The target was a DUF4913 domain-containing protein from Cryobacterium, with the sequence: MAEYDDHGSPVGDEETIDVRQMFLDWLTNHLSTVEVIGTKPTPWCTQWWLHPEVVARFKALWQASMQADASVMDGDAGAVSSWWINHWDRHAATIFDSTNGPFRDCDADQGHLHRRKDKLAGVIPITLPTEDMPL

The starting design was a minibinder of 73 residues in three helices: GLSEAQTRNFMRQLAKAVVEGKLLVPEAKFILAMLFKKNGVELSKEERKKAGRRLERFIEEAAERAERERRRQ

Predicted complex (target, then binder):
């Protein structure tokens, strides 16, 4: 049933675009279809969004998939295949690495950083040069 | 289908997101095409280019408005 505002105009003209939800819809659909590498439980975090690197990698994958889809529509039939091989496979190899990946201390049942004892583990101790250092 | 009012509304929102640094221009163009498809409109290659150029104008106008607002403060 169509809804109208106080002036009789259809409400659909004011539809809000939710870019965050479009990303999440893409991500959940994509993750639901992949068969992740290995014969053991795939490393995962129920609060994956608490890993800024993972969020950045997933957003980069989404952006690249959009570009690949457009390229296929413009006649580059291999663009999506290249996306799988050159983007997904490489990010997935890092993200789901049980030894060195961002989820290594997490558990799909027991939670975010379940196995981490040292809060500072995995933090790069960033320093900056003094103003008088030549760069 | 999509009305002109709906199309302008989508373009204004996408342009704002680009100006605010939440989207890159190519991402905004792709999202626009997805919104057309979701509403039953499949654009030809030429229609996508035309829509993309129109979106670029919305982005340019949004950026000019944001600059004027910044100067007034």
């Amino acid at each position: 049933m169509a809804e109208y505002d106080d002036h009789g105009s259809p409400v659909g003209d004011e539809e809000t675009i939710d870019v965050r939800q479009m990303f999440l819809d893409w991500l959940t659909n994509h993750l639901s279809t992949v068969e992740v590498i290995g014969t053991k439980p795939t490393p995962w975090c129920t609060q994956w969004w608490l890993h800024p690197e993972v969020v950045a990698r997933f957003k980069a994958l989404w952006q690249a998939s959009m570009q690949a889809d457009a390229s296929v529509m413009d006649g580059d039939a291999g663009a999506v295949s290249s996306w799988w091989i050159n983007h997904w496979d490489r990010h997935a190899a890092t993200i789901f690495d049980s030894t060195n990946g961002p989820f290594r201390d997490c558990d799909a049942d027991q939670g975010h950083l379940h196995r981490r004892k040292d809060k500072l583990a995995g933090v790069i101790p960033i320093t900056l040069p003094t103003e008088d250092m030549p760069l | 289908g999509l009305s002109e009012a709906q199309t302008r509304n989508f373009m204004r929102q996408l342009a704002k997101a680009v100006v605010e640094g939440k989207l890159l221009v190519p991402e905004a163009k792709f999202i626009l095409a997805m919104l057309f498809k979701k509403n039953g409109v499949e654009l030809s290659k030429e229609e996508r280019k035309k829509a993309g150029r129109r979106l670029e104008r919305f982005i340019e106008e949004a950026a000019e408005r944001a600059e004027r607002e910044r100067r007034r403060q």

The site on the target had two parts. A loop from D13 to I17 offered acidic side chains, backbone groups available for hydrogen bonding and the hydrophobic side chain of I17. Beside it lay a helical surface, where the nonpolar V19, M22, W62, M66, A70 and M73 were interspersed with K59, Q63, Q67, D69 and D74. The binder's first helix ran along the loop, its second covered the helical surface, and its third reached D74.

All structures and outcomes described here were computed, and none of the estimated effects on binding has been tested by experiment. Each step made one mutation in the parent sequence, meaning the best design up to that point, and only improvements were carried forward.

Step 1 introduced A5L in the binder's first helix, and predicted binding was essentially unchanged. Alanine had made no persistent contact with the target. Leucine only grazed target E14, although the binder shifted in the site. A larger hydrophobic group apparently had little to gain beside this acidic loop, and A5 was kept.

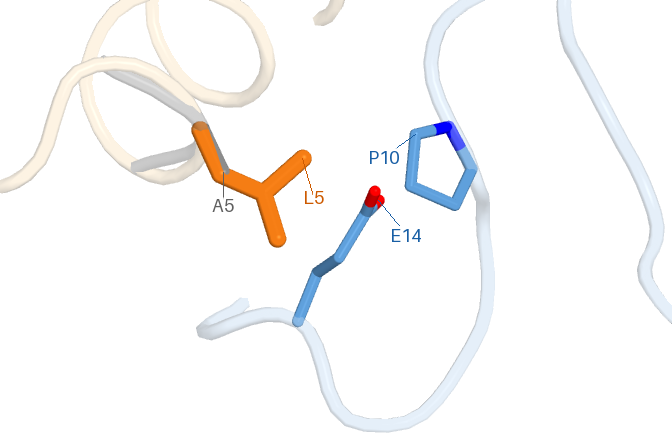
A5L near target P10 and E14, with the old binder overlaid on the new pose, the old side chain in gray, the new one in orange and target residues in blue. In every panel, a dashed line is a polar contact in that particular model; the discussion ignores those that don't recur across predictions.

In step 2, Q13N in the same helix was predicted to be damaging. Glutamine had hydrogen-bonded to the backbone of target E15 and I17 while resting against T16 and I17. Asparagine carries the same amide on a chain one methylene shorter, so insufficient reach was a plausible cause. The variant could not be placed reliably on the target, however, which left its contacts uncertain.

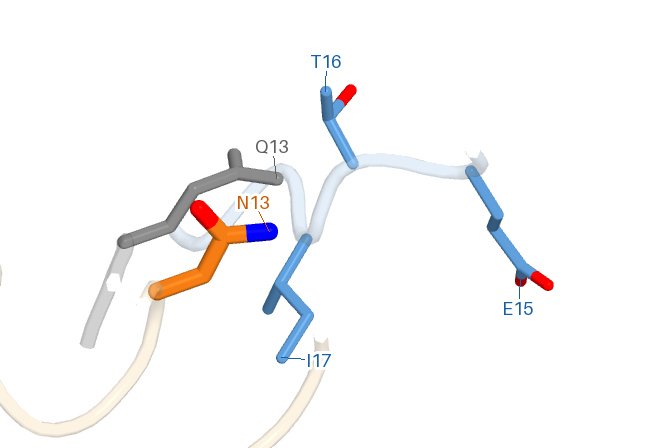
Q13N with target E15, T16 and I17.

Step 3, F30Y in the second helix, was expected to enhance affinity. Phenylalanine had lain against target M66 alone, whereas tyrosine extended across M66, D69, A70 and M73 and hydrogen-bonded to D69. The binder also shifted, bringing its I31 onto target M66 and taking its M34 off target M22. An aromatic ring with a polar tip probably suited a patch where methionines bordered a carboxylate. This variant became the parent sequence.

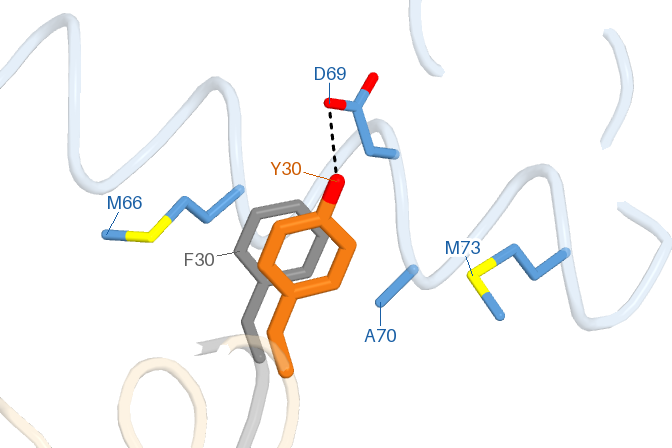
F30Y with target M66, D69, A70 and M73.

With K22E, in the loop between the binder's first two helices, step 4 improved predicted binding. Lysine had only brushed target V19, while glutamate settled against it. That contact presumably involved the aliphatic part of the side chain, since valine offers nothing to a carboxylate. The contacts did not reveal whether the charge reversal mattered. E22 joined Y30 in the parent sequence.

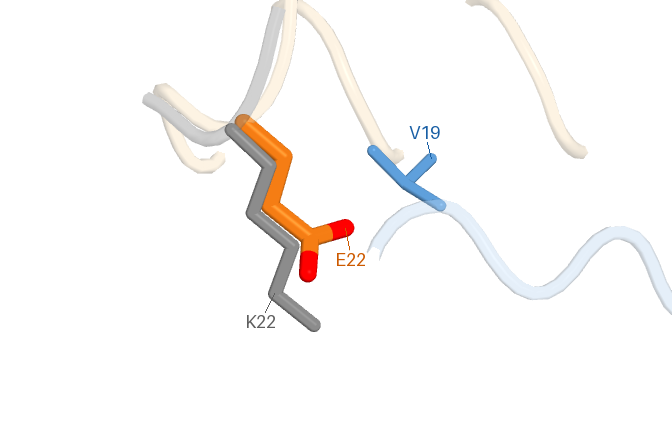
K22E beside target V19.

The P26L variant of step 5, altered near the beginning of the second helix, was predicted to bind worse. Proline had no lasting target contact, and leucine made only a glancing one with target Q63. As the binder moved, its N9, Y30 and M34 gained contacts with target D13, Q67 and M66, respectively. However, Y30 lost its hydrogen bond and packing with target D69, and binder E22 left target V19. Proline, which was retained, may have helped to position the helix by restricting the backbone.

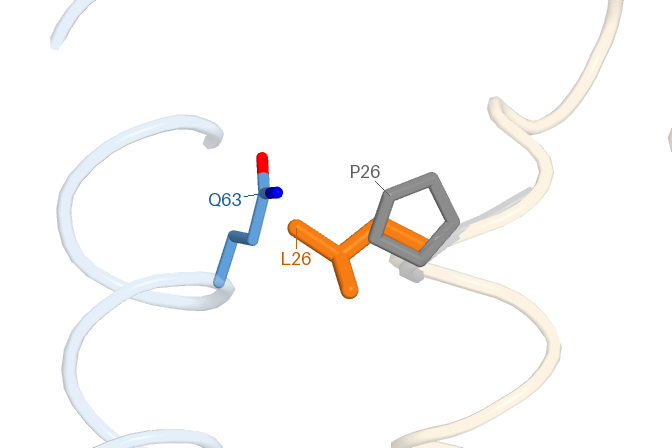
P26L near target Q63, with the old binder overlaid on the new pose.

In step 6, R72A at the far end of the third helix was predicted to be tolerated. Neither side chain engaged the target. Elsewhere, a salt bridge between binder K38 and target E15 disappeared at no evident cost, suggesting that this pairing contributed little. The parent sequence stayed as it was.

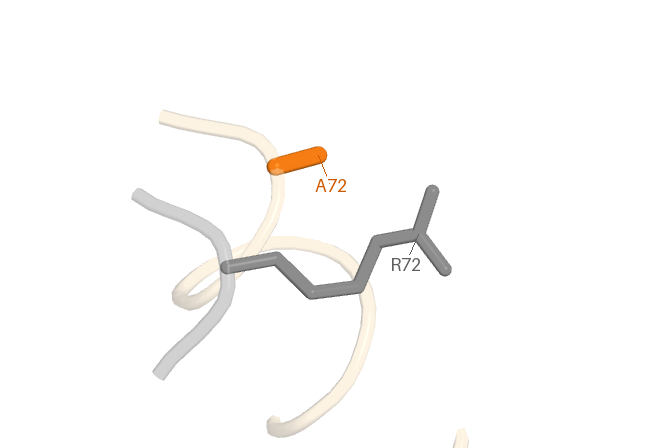
R72A, with no target residue close enough to be drawn.

Step 7 made Q13N again, now alongside E22 and Y30, and predicted binding was reduced. Asparagine kept the hydrogen bond to the backbone of target E15 and still touched I17, but it lacked glutamine's bond to the I17 backbone and its contact with T16. This supported the idea that the shorter side chain could not span the same stretch of loop.

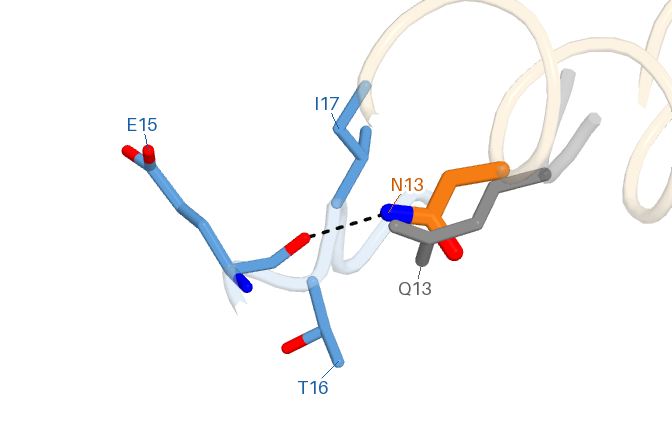
Q13N beside target loop residues E15, T16 and I17.

Q13M, in step 8, was expected to reduce affinity greatly. Methionine lay against target E15, T16 and I17, but it had no amide with which to reproduce glutamine's hydrogen bonds. The binder shifted, and although its K16 met target T16, its N9 lost the bond to the E15 backbone and its F10 parted from E15 and I17. A side chain of similar length thus seemed insufficient without the polar groups that fastened the helix to the loop.

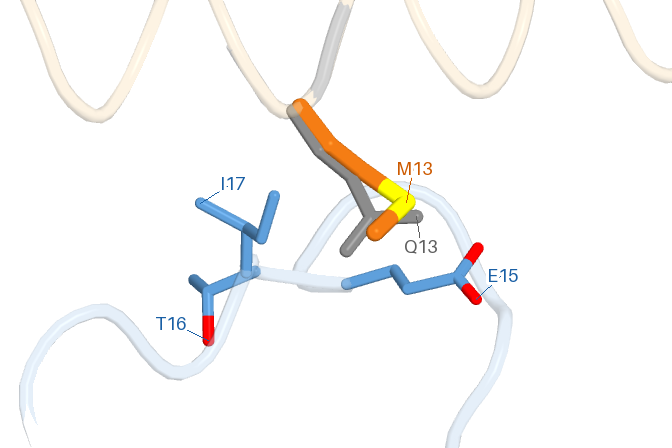
Q13M with target E15, T16 and I17, the old binder being overlaid on the new pose.

Step 9 placed L35T in the second helix, a mutation predicted to be damaging. Leucine had rested on target I17, whereas threonine made no sustained contact. The binder shifted, and its K38 lost the salt bridge to target E15. Together with binder F10 and L14, leucine had formed a hydrophobic cluster around I17, which the shorter, more polar threonine was probably unable to complete.

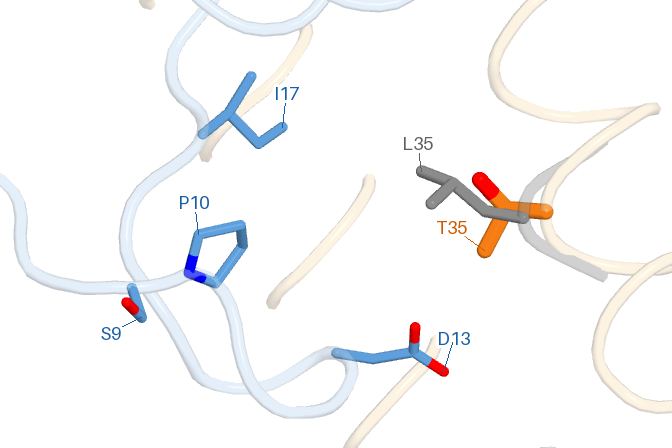
L35T with target S9, P10, D13 and I17.

In step 10, the Q13D variant was predicted to bind far worse. Aspartate retained a backbone hydrogen bond and packing at target I17, but not glutamine's interactions with E15 and T16. Binder N9 and K38 also lost their polar links to target E15, and binder R48 lost a hydrogen bond to the backbone of target M73. A carboxylate cannot donate a hydrogen bond as an amide does, and its charge was probably unwelcome beside an acidic loop. Q13 remained in place.

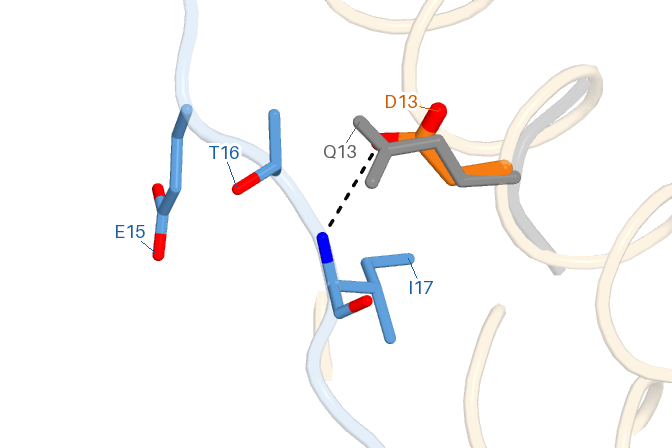
Q13D with target E15, T16 and I17.

Step 11, R48L in the third helix, sharply reduced predicted binding. Arginine had formed a salt bridge with target D74, lain against M73 and hydrogen-bonded to the M73 backbone. Leucine preserved none of these interactions. Arginine's long chain and positive, hydrogen-donating tip appeared to anchor this edge of the interface, although the mutation did not separate the value of reach from that of charge.

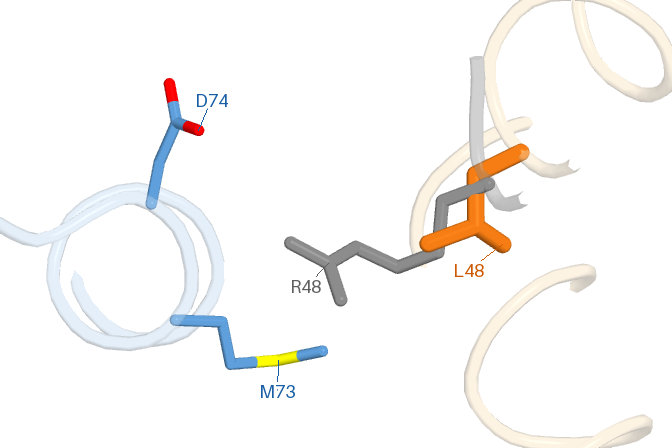
R48L with target M73 and D74.

In step 12, E27G in the second helix was predicted to be highly advantageous. Glutamate had hydrogen-bonded to target Q63 and pressed against Q63 and M66, both of which glycine scarcely reached. The gains appeared in the neighboring binder loop, where L23 met target W62, and L24 lay against target Q63 and bonded to it through its own backbone. Removing the side chain may have let the two surfaces fit more closely. The predicted benefit came despite the loss of binder E22's contact with V19, Y30's hydrogen bond to D69 and K38's salt bridge to E15. G27 entered the parent sequence.

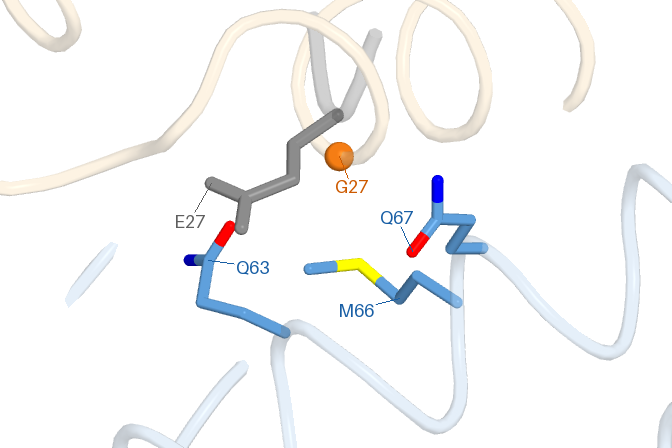
E27G with target Q63, M66 and Q67.

Predicted binding was about the same after N9S, made in the first helix in step 13. Asparagine had hydrogen-bonded to the backbone of target D13 and E15. Serine instead touched and hydrogen-bonded to E14, while binder K38 regained its salt bridge to target E15. One set of polar interactions seemed to compensate for another, and the parent sequence kept N9.

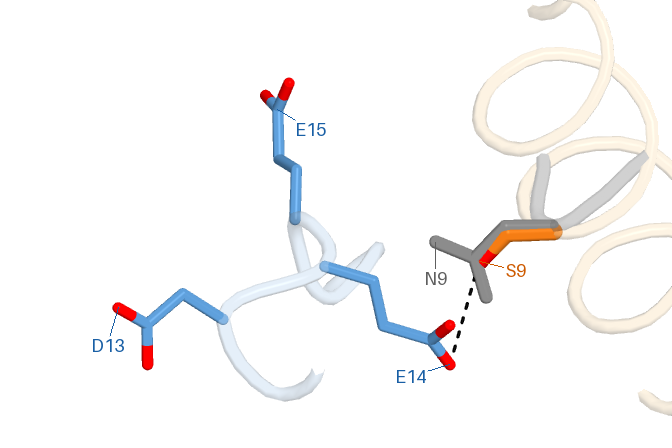
N9S with target D13, E14 and E15.

Step 14, L24A in the loop before the binder's second helix, was predicted to be tolerated. Like leucine, alanine contacted target Q63 and hydrogen-bonded to it through the binder's main chain. Such a bond needs no particular side chain, which probably explained why leucine's extra bulk was dispensable. With no gain, the mutation was not carried forward.

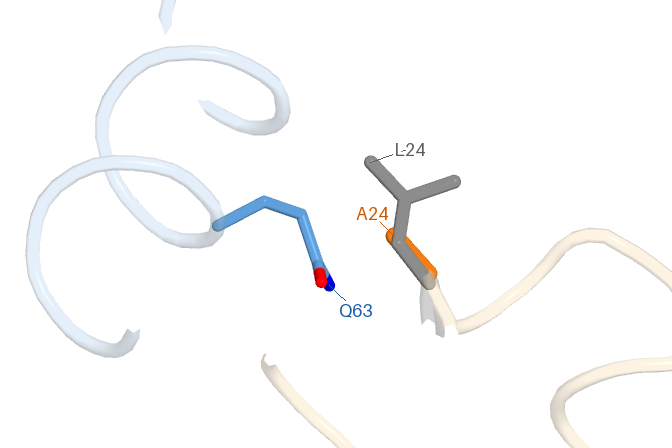
L24A beside target Q63.

K45A in the third helix, step 15, left expected affinity much as it was. Lysine had leaned on target D74 without forming a salt bridge, and alanine no longer reached the target. The contrast with R48L suggested that binder R48 supplied the important interaction at D74, while K45 was peripheral.

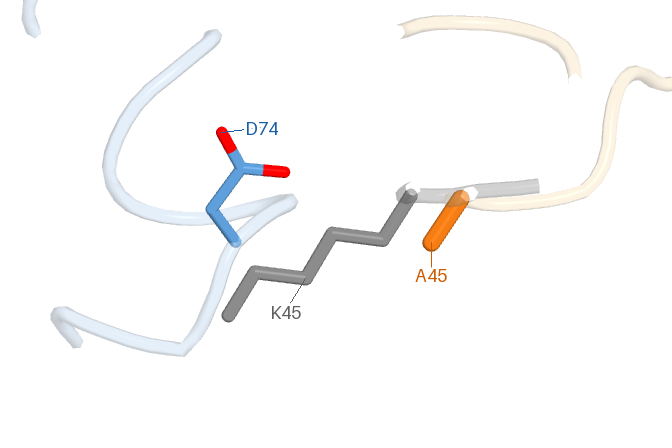
K45A near target D74.

In step 16, the A5R variant was predicted to bind about as well as the parent sequence. Alanine now skimmed target D13, and arginine made a similarly faint contact with target V11. No salt bridge formed despite the acidic residues nearby, so complementary charge seemed of little use without a suitable geometry.

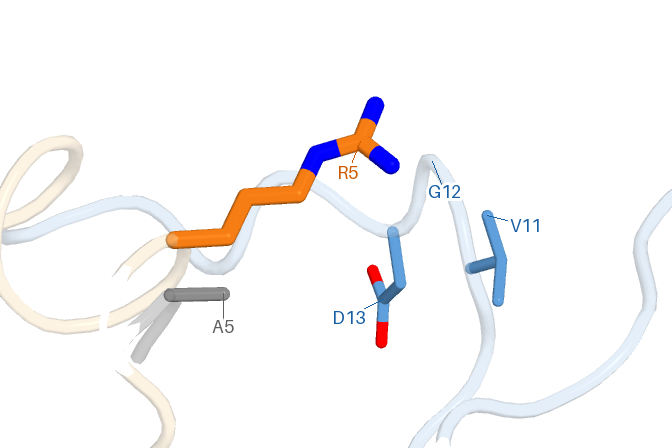
A5R with target V11, G12 and D13.

Step 17 introduced Y30H, and predicted binding was effectively unchanged. Histidine maintained tyrosine's contacts with target M66, D69 and A70, giving up only M73. A smaller ring that was also flat and partly polar appeared to cover enough of the patch. Tyrosine stayed in the parent sequence.

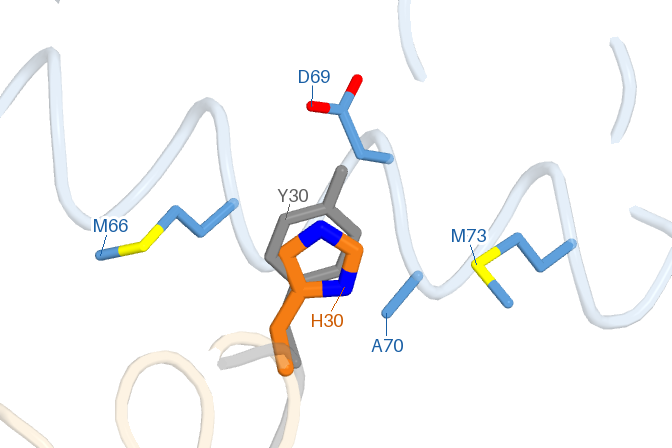
Y30H with target M66, D69, A70 and M73.

In step 18, Y30V was expected to reduce affinity. Valine reached only target M66, leaving behind D69, A70 and M73. Binder M34 also lost contact with target M73, although the salt bridge from binder K38 to target E15 returned. A short, branched side chain probably could not extend along the target helix as a ring did, and the mutation was set aside.

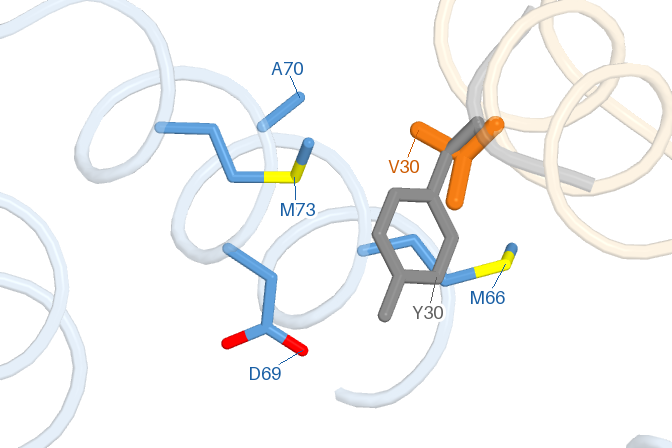
Y30V with target M66, D69, A70 and M73.

The best design of the series was that of step 12, which carried K22E, E27G and F30Y and had a confidently modeled interface. It was predicted to bind far better than the starting design, and its sequence was: GLSEAQTRNFMRQLAKAVVEGELLVPGAKYILAMLFKKNGVELSKEERKKAGRRLERFIEEAAERAERERRRQ

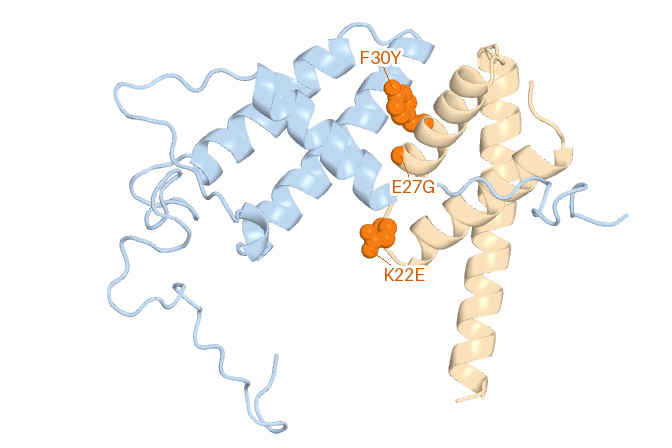
The whole final complex, with the target in pale blue, the binder in pale orange and the side chains that differ from the start as orange spheres.

Along the target loop, the predictions favored glutamine at binder position 13, with an amide able to reach the backbone of both E15 and I17, and a substantial hydrophobic residue such as leucine at position 35 against I17. On the helical surface, they favored a ring with a polar group, tyrosine or histidine, at position 30, and arginine at position 48 beside target M73 and D74. Glycine was strongly preferred to glutamate at position 27, apparently making room for the binder loop against target W62 and Q63. Proline was preferred to leucine at position 26, and glutamate to lysine at position 22, although both comparisons preceded E27G. Binder F10, L14, L23, I31 and M34 supplied further hydrophobic contacts but were never varied, while positions 5, 9, 24, 45 and 72 accepted the substitutions tried. The predictions argued against shortening Q13 or removing its amide, placing a small polar residue at position 35, and replacing either the ring at position 30 or the arginine at position 48 with a shorter aliphatic side chain.